# Designing a nanobody against Rpo6

Target, DNA-directed RNA polymerase subunit Rpo6 from the TACK group: MSKGNTSSSKFQVKIGPPWLTRFEKARILGIRALQISFGAPVLIPVEESENIDAIKIAERELEMGVLPIVIVRWTPEGRVQDIPLKFLKLSPP

Starting nanobody, numbered sequentially along the chain: QVQLVESGGGLVQAGGSLRLSCAASGSISGIYQMGWYRQAPGKQRELVAAIIKAGIIVYADSVKGRFTISRDNAKNTVYLQMNSLKPGDTAVYYCNLITKSGSKLYAYWGQGTQVTVSS

Structure prediction before any mutation:
Amino acid sequence: MSKGNTSSSKFQVKIGPPWLTRFEKARILGIRALQISFGAPVLIPVEESENIDAIKIAERELEMGVLPIVIVRWTPEGRVQDIPLKFLKLSPP
Amino acid sequence: QVQLVESGGGLVQAGGSLRLSCAASGSISGIYQMGWYRQAPGKQRELVAAIIKAGIIVYADSVKGRFTISRDNAKNTVYLQMNSLKPGDTAVYYCNLITKSGSKLYAYWGQGTQVTVSS
């Protein structure tokens, strides 16, 4: 809604925790691995000595923060928040 | 048995252009993706541009509108036309090939070619 982040500290997660939940992580990894299986571009450098599968690539892409993904969260009351993945911690404290 | 040979790097003034080439040779089957990564001193290797089998192209945001990737399938060669070069583009540029056999992906890398952009 507002223009993107003009300041690095102004985005707030208003729905759900400030980290990627286990369900959200599993969904991201599953969807991304499927995209790679259908020929989507690989976004990370893969080591020459490795034969690697799509789920491992997806895991590395998530860890390296290269996935341009937006998480959508909502409440039963009808509030919705679009959260760029970069604003979520990858694991709970 | 796959070899990637890059060429076209060098020293250029800011605002100038360079064209990188990468020829893949050997037993190549199942090309999934070809592209370019770069690594500046003290930084991680990052994707610059890639083209997948279906012809879809990805660019890093920092190079969109200035760099163009293209491919000659008959020669297994990928090109990177780099226009409007900036000092921040200075890096070693690596050619990358990803092949697919069954469910497995295999990556191959060139030796790298230095690109230096002077101000």

All structures and binding effects here are predictions from scoring modelled interfaces, not measurements.

## Design 1

With the starting nanobody as the template, what does p.Tyr32Thr/p.Val58Ile do?

Result: Predicted affinity falls sharply. In the template, Tyr32 of CDR1 hydrogen-bonds to the backbone of target Ile36 and Ala40 and lies against Gly39 and Val42, while Val58 of CDR2 touches target Pro41. The variant has no reliable pose. Threonine may be too short to replace tyrosine, but neither mutation is tested alone.

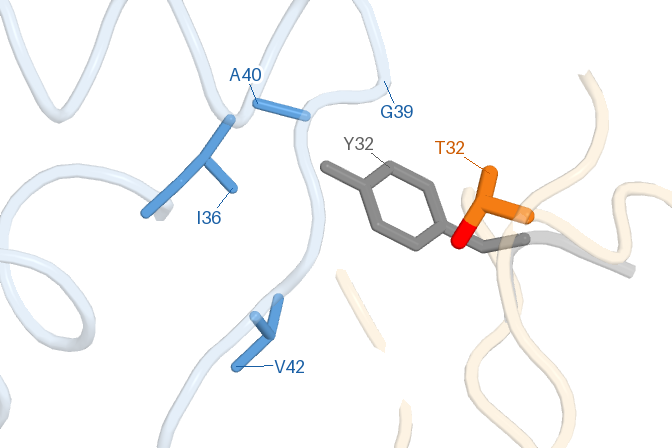
Close-up of p.Tyr32Thr near target Ile36, Gly39, Ala40 and Val42, with the old side chain gray, the new one orange and target residues blue. Here and below, any dashes link polar atoms that lie close in one sampled model; some don't hold up in repeat predictions, and the text doesn't count them.

## Design 2

How does p.Val58Tyr, in CDR2, compare with the template?

Result: It is inferior by the score. The ring keeps valine's contact with target Pro41 and adds Leu43, and the binder's framework gains contacts too. However, binder Tyr32 stops packing on target Ala40, and binder Gln33 on target Val42. The extra bulk may shift CDR1 out of its best fit.

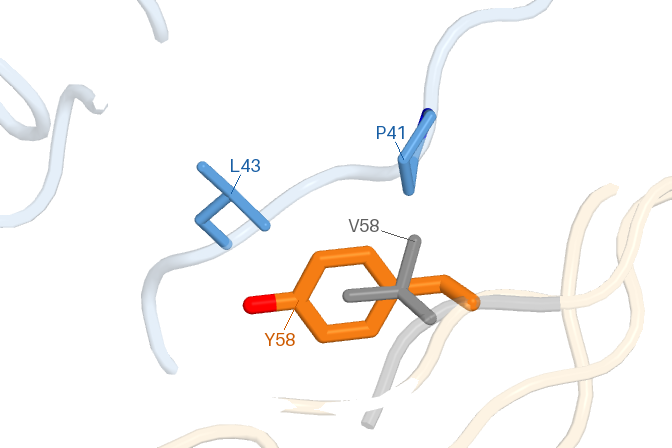
The p.Val58Tyr site with target Pro41 and Leu43.

## Design 3

What follows from p.Ile98Val/p.Tyr106Trp, both in CDR3?

Result: The predicted effect is strongly negative. Binder Ile98 rests on target Val42, and binder Tyr106 on target Asn51, but the variant cannot be placed with confidence. Shortening a hydrophobic contact or enlarging the ring could each be responsible.

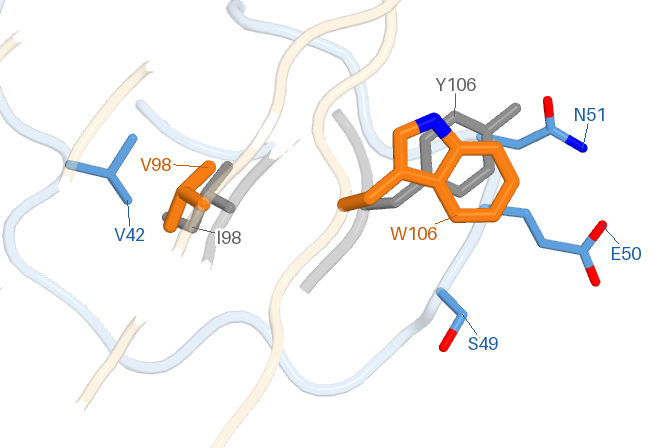
Mutations p.Ile98Val/p.Tyr106Trp with target Val42, Ser49, Glu50 and Asn51.

## Design 4

How does p.Ile52Thr/p.Leu105Gly fare?

Result: Predicted affinity is about unchanged. In CDR2, threonine keeps isoleucine's contact with target Pro41. In CDR3, Leu105 packs on target Ile57 and forms a backbone hydrogen bond with target Ile52, whereas glycine only grazes the target. New contacts, including binder Ile56 with target Pro41 and binder Val58 with target Leu43, may offset the loss. The template stays.

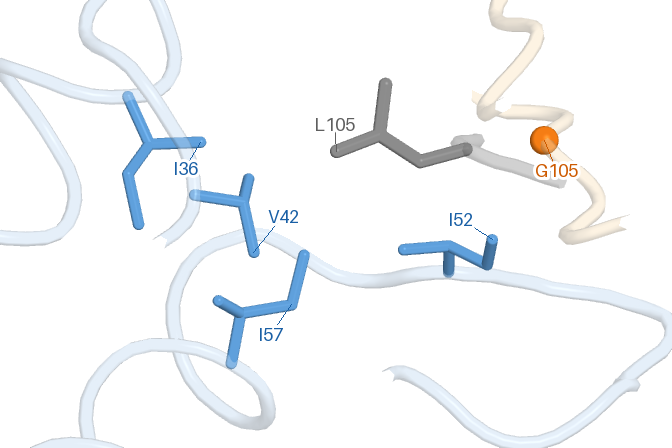
The p.Leu105Gly site with target Ile36, Val42, Ile52 and Ile57.

## Design 5

What is the effect of p.Tyr32Phe/p.Lys100Gln/p.Lys104Leu?

Result: This design comes out far behind in the prediction, with no dependable pose. Phenylalanine lacks the hydroxyl that Tyr32 offers the target backbone. The template's Lys100 hydrogen-bonds to the backbone of target Ser37, and its Lys104 lies against target Asn51. Losing both positive charges beside an acidic target loop may also hurt, though the causes cannot be separated.

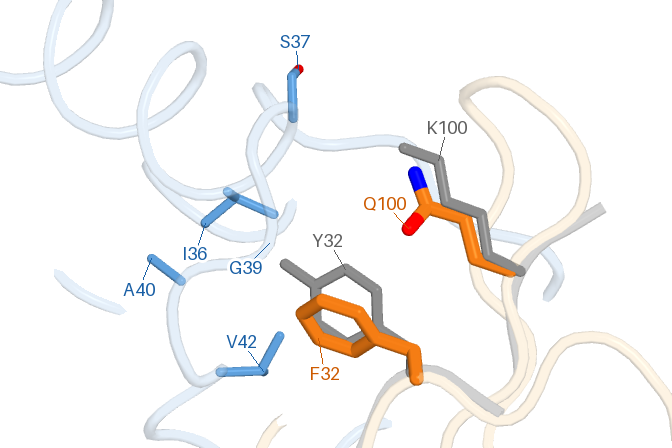
Mutations p.Tyr32Phe/p.Lys100Gln overlaid on the template's pose, with target Ile36, Ser37, Gly39, Ala40 and Val42.

## Design 6

Where does p.Tyr32Ala/p.Gln33Leu/p.Tyr108Trp stand against the template?

Result: It is predicted to bind much more weakly, and its placement is uncertain. Alanine removes the Tyr32 ring and hydroxyl. Binder Gln33 packs on target Pro41 and Val42 and hydrogen-bonds to the Val42 backbone, which leucine's side chain cannot do. Binder Tyr108 only brushes target Glu48, so the CDR1 mutations are the likelier causes.

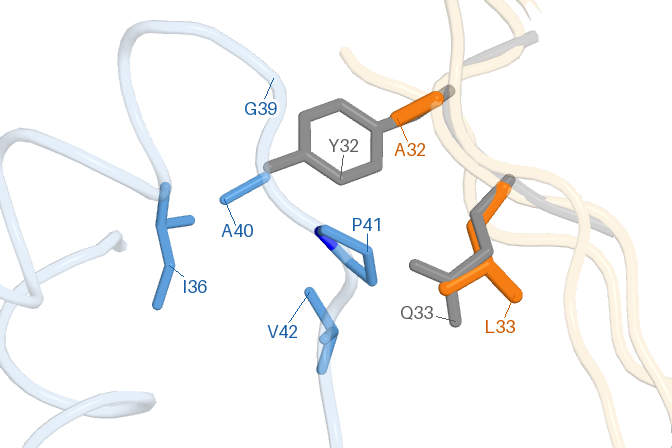
Mutations p.Tyr32Ala/p.Gln33Leu overlaid on the template's pose, with target Ile36 and Gly39 to Val42.

## Design 7

What does p.Ala107Gly, in CDR3, do?

Result: Predicted affinity rises, and this design becomes the template. Alanine packs on target Val46, while glycine only skims Val46, Glu47 and Glu48, so the contacts do not explain the gain. Removing the methyl group may let the binder's backbone settle more comfortably beside this loop.

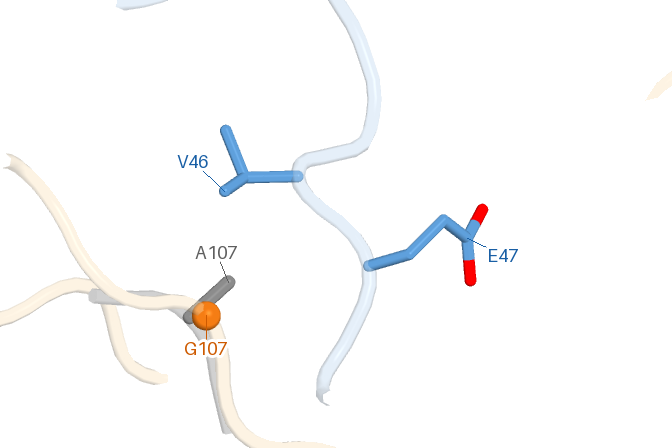
The p.Ala107Gly site with target Val46 and Glu47.

## Design 8

How does p.Lys100Gln/p.Gly107Tyr compare with the template?

Result: It is far inferior by the score, and no credible pose emerges. In this template, Lys100 only just reaches target Ser37, and Gly107 sits lightly against target Val46 to Glu48. A tyrosine ring may not fit there, although the lost charge could contribute.

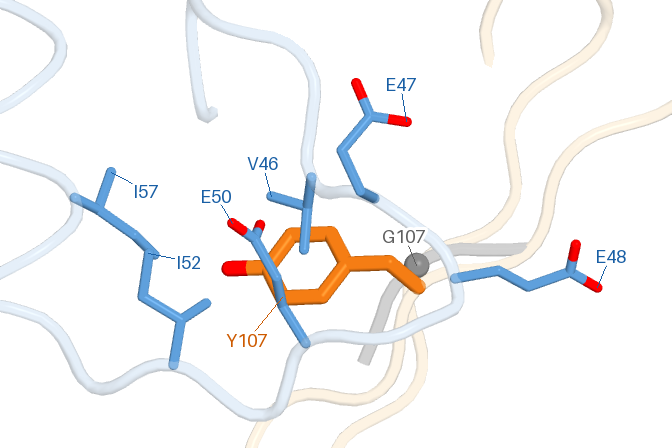
Mutation p.Gly107Tyr overlaid on the template's pose, with target Val46 to Glu48, Glu50, Ile52 and Ile57.

## Design 9

What happens with p.Lys100Asp/p.Tyr106Arg?

Result: The predicted effect is negative. Binder Asp100 has no lasting target contact. Arg106 trades tyrosine's contact with target Asn51 for packing and a hydrogen bond to the backbone at target Glu48, which binder Gly107 and Tyr108 also engage. Reversing the charge at position 100 may outweigh these gains, since aspartate cannot donate a hydrogen bond to a backbone carbonyl.

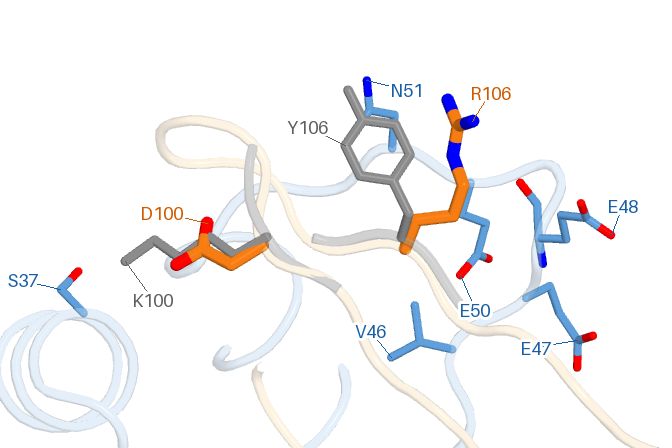
Mutations p.Lys100Asp/p.Tyr106Arg with target Ser37, Val46 to Glu48, Glu50 and Asn51.

## Design 10

How does p.Tyr32Pro/p.Leu105Val/p.Tyr106Phe fare?

Result: It comes out behind in the prediction. Binder Pro32 holds none of tyrosine's contacts, and Phe106 keeps only a faint touch on target Asn51. Binder Val105 retains leucine's contacts with target Ile52 and Ile57 and adds Val46. The loss at position 32 is the most conspicuous, but it is not isolated.

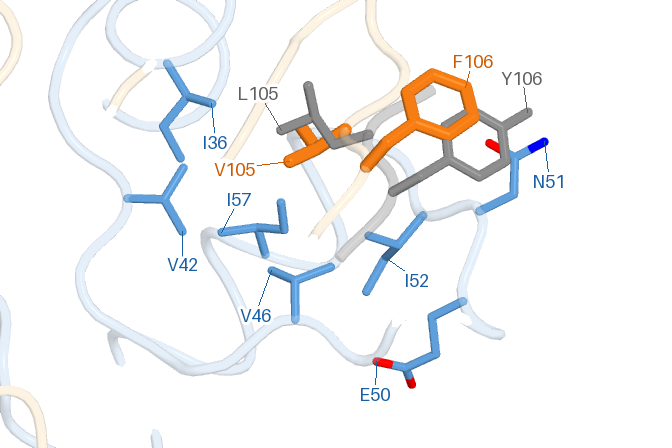
Mutations p.Leu105Val/p.Tyr106Phe with target Ile36, Val42, Val46, Glu50 to Ile52 and Ile57.

## Design 11

What is the effect of p.Ile56Asn, in CDR2?

Result: The prediction is essentially level, and the template stays. Neither isoleucine nor asparagine makes steady contact with the target here, which probably explains why changing polarity matters so little.

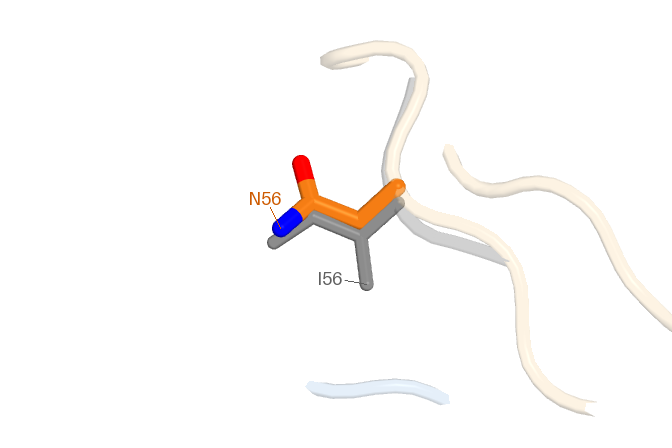
The p.Ile56Asn site, with no target residue close enough to draw.

## Design 12

What follows from p.Asn96Arg/p.Leu105Phe/p.Gly107Ser?

Result: Predicted affinity falls steeply, and the model finds no convincing pose. In the template, Asn96 and Gly107 both graze target Val46, while Leu105 sits against target Ile57. All the replacements are larger, so crowding is plausible, but no single one can be blamed.

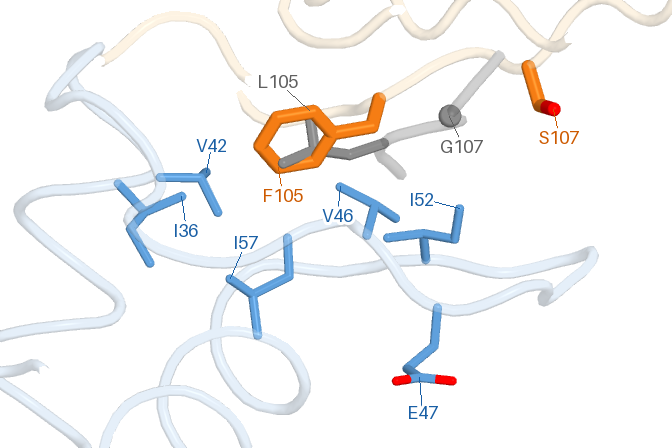
Mutations p.Leu105Phe/p.Gly107Ser with target Ile36, Val42, Val46, Glu47, Ile52 and Ile57.

## Design 13

Where does p.Ser103Gly/p.Leu105Tyr/p.Tyr106Arg stand?

Result: It is predicted to bind more tightly and becomes the template. Binder Tyr105 keeps leucine's backbone hydrogen bond with target Ile52 and its packing on Ile57, and extends to Ile36, Asp53 and Ala54. Binder Arg106 moves from target Asn51 to Glu48, whose negative charge should suit it. Gly103, like serine, hardly meets the target.

The broader ring contact is an appealing explanation, especially as Arg106 also appeared in design 9, but the credit belongs to the set.

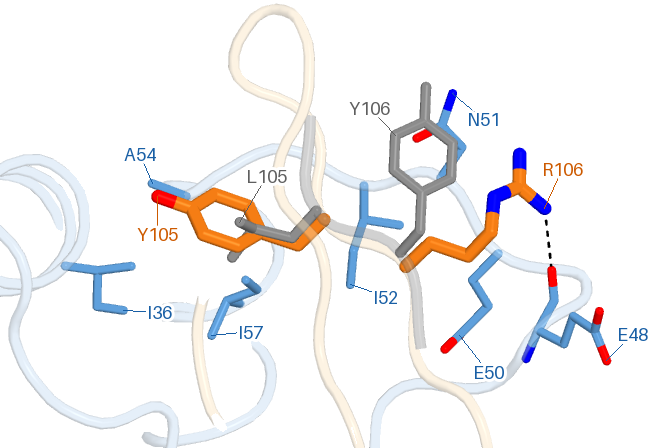
Mutations p.Leu105Tyr/p.Tyr106Arg with target Ile36, Glu48, Glu50 to Ile52, Ala54 and Ile57.

## Design 14

What does p.Tyr32Lys/p.Ile56Arg/p.Tyr105Leu do?

Result: The predicted effect is heavily negative. Binder Lys32 hydrogen-bonds to the backbone of target Gly39 and Ala40 but loses tyrosine's packing and its bond to Ile36. Leu105 keeps only the backbone bond to target Ile52. Arg56 touches target Pro41, as isoleucine does in this template. Hydrogen bonds alone appear unable to replace the packing of the two rings.

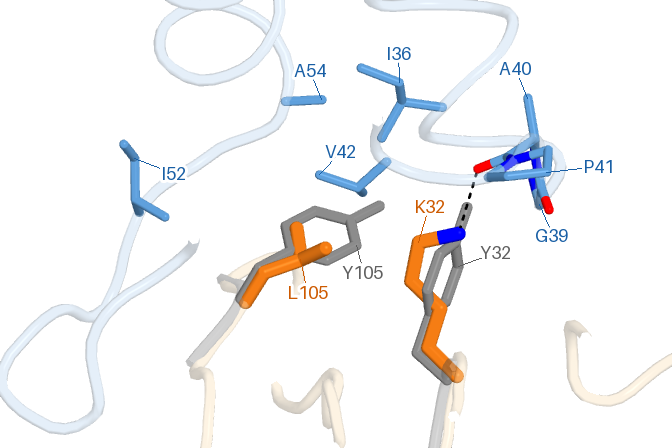
Mutations p.Tyr32Lys/p.Tyr105Leu with target Ile36, Gly39 to Val42, Ile52 and Ala54.

## Design 15

How does p.Arg106Leu/p.Gly107Arg compare with the template?

Result: It lands far behind in the prediction, without a trustworthy pose. The template's Arg106 packs on target Glu48, and its Gly107 now forms a backbone hydrogen bond with that residue. Moving the arginine along by one position preserves the charge but may obstruct this close approach.

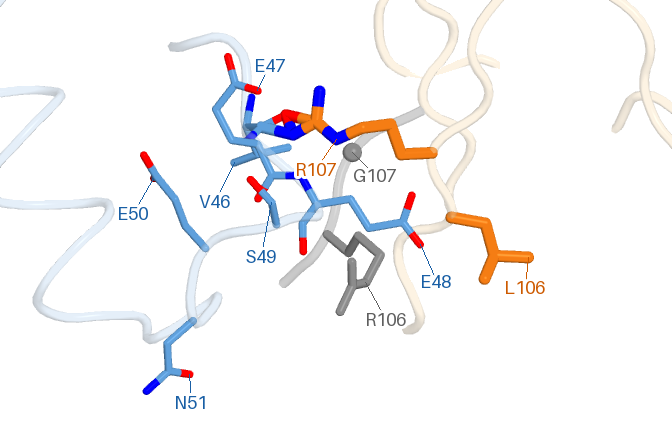
Mutations p.Arg106Leu/p.Gly107Arg with target Val46 to Asn51.

## Design 16

What happens with p.Gly107Ile?

Result: The design is predicted to bind far more weakly and cannot be confidently placed. Here position 107 is tested alone. A branched side chain probably prevents the backbone pairing that glycine makes with target Glu48, consistent with glycine outscoring even alanine.

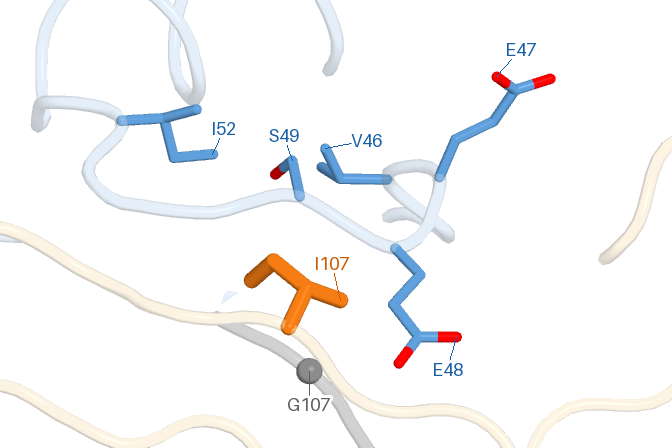
The p.Gly107Ile site with target Val46 to Ser49 and Ile52.

## Design 17

How does p.Ile52Thr/p.Lys100Arg fare?

Result: It is superior by the score and becomes the template. Binder Thr52 keeps isoleucine's contact with target Pro41 but gives up Ala40. Arg100 hydrogen-bonds to the backbone of target Ser37, as lysine does in the preceding template. Arginine may hold that bond more favorably, but the contacts do not explain the gain, and neither mutation is isolated.

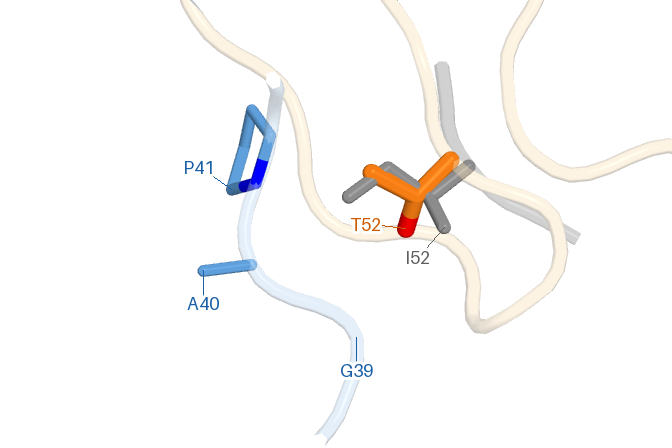
The p.Ile52Thr site with target Gly39, Ala40 and Pro41.

## What this target wants from a binder

Design 17 is the best overall, far ahead of the start in the prediction and with a confidently modelled interface. It carries p.Ile52Thr/p.Lys100Arg/p.Ser103Gly/p.Leu105Tyr/p.Tyr106Arg/p.Ala107Gly.

Final sequence: QVQLVESGGGLVQAGGSLRLSCAASGSISGIYQMGWYRQAPGKQRELVAAITKAGIIVYADSVKGRFTISRDNAKNTVYLQMNSLKPGDTAVYYCNLITRSGGKYRGYWGQGTQVTVSS

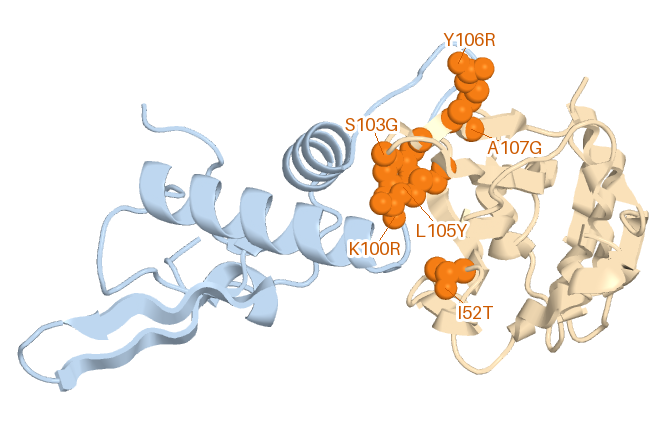
The final complex, with the target pale blue, the binder pale orange and side chains that differ from the start as orange spheres.

The predictions favor a binder that combines hydrophobic packing with hydrogen bonds to the target's backbone. Along target Ile36 to Val42, binder Tyr32 and Gln33 do both. Every design replacing Tyr32 scores worse, though always with other mutations. Binder Thr52, Ile56, Val58 and Ile98 cover target Pro41 to Leu43, while framework Tyr37, Leu47 and Trp109 continue along target Leu43 to Val46.

In CDR3, the favored combination has Arg100 bonding to target Ser37 and Tyr105 spanning target Ile36, Ala54 and Ile57. Positively charged Lys104 and Arg106 face the acidic loop, with Arg106 now bonding to the backbone of target Glu50. Glycine is favored at binder position 107, where the backbone pairs with target Glu48.

The predictions argue against bulk at binder position 107 and tyrosine at 58 and, less certainly, against losing the ring at 32 or the positive charge at 100.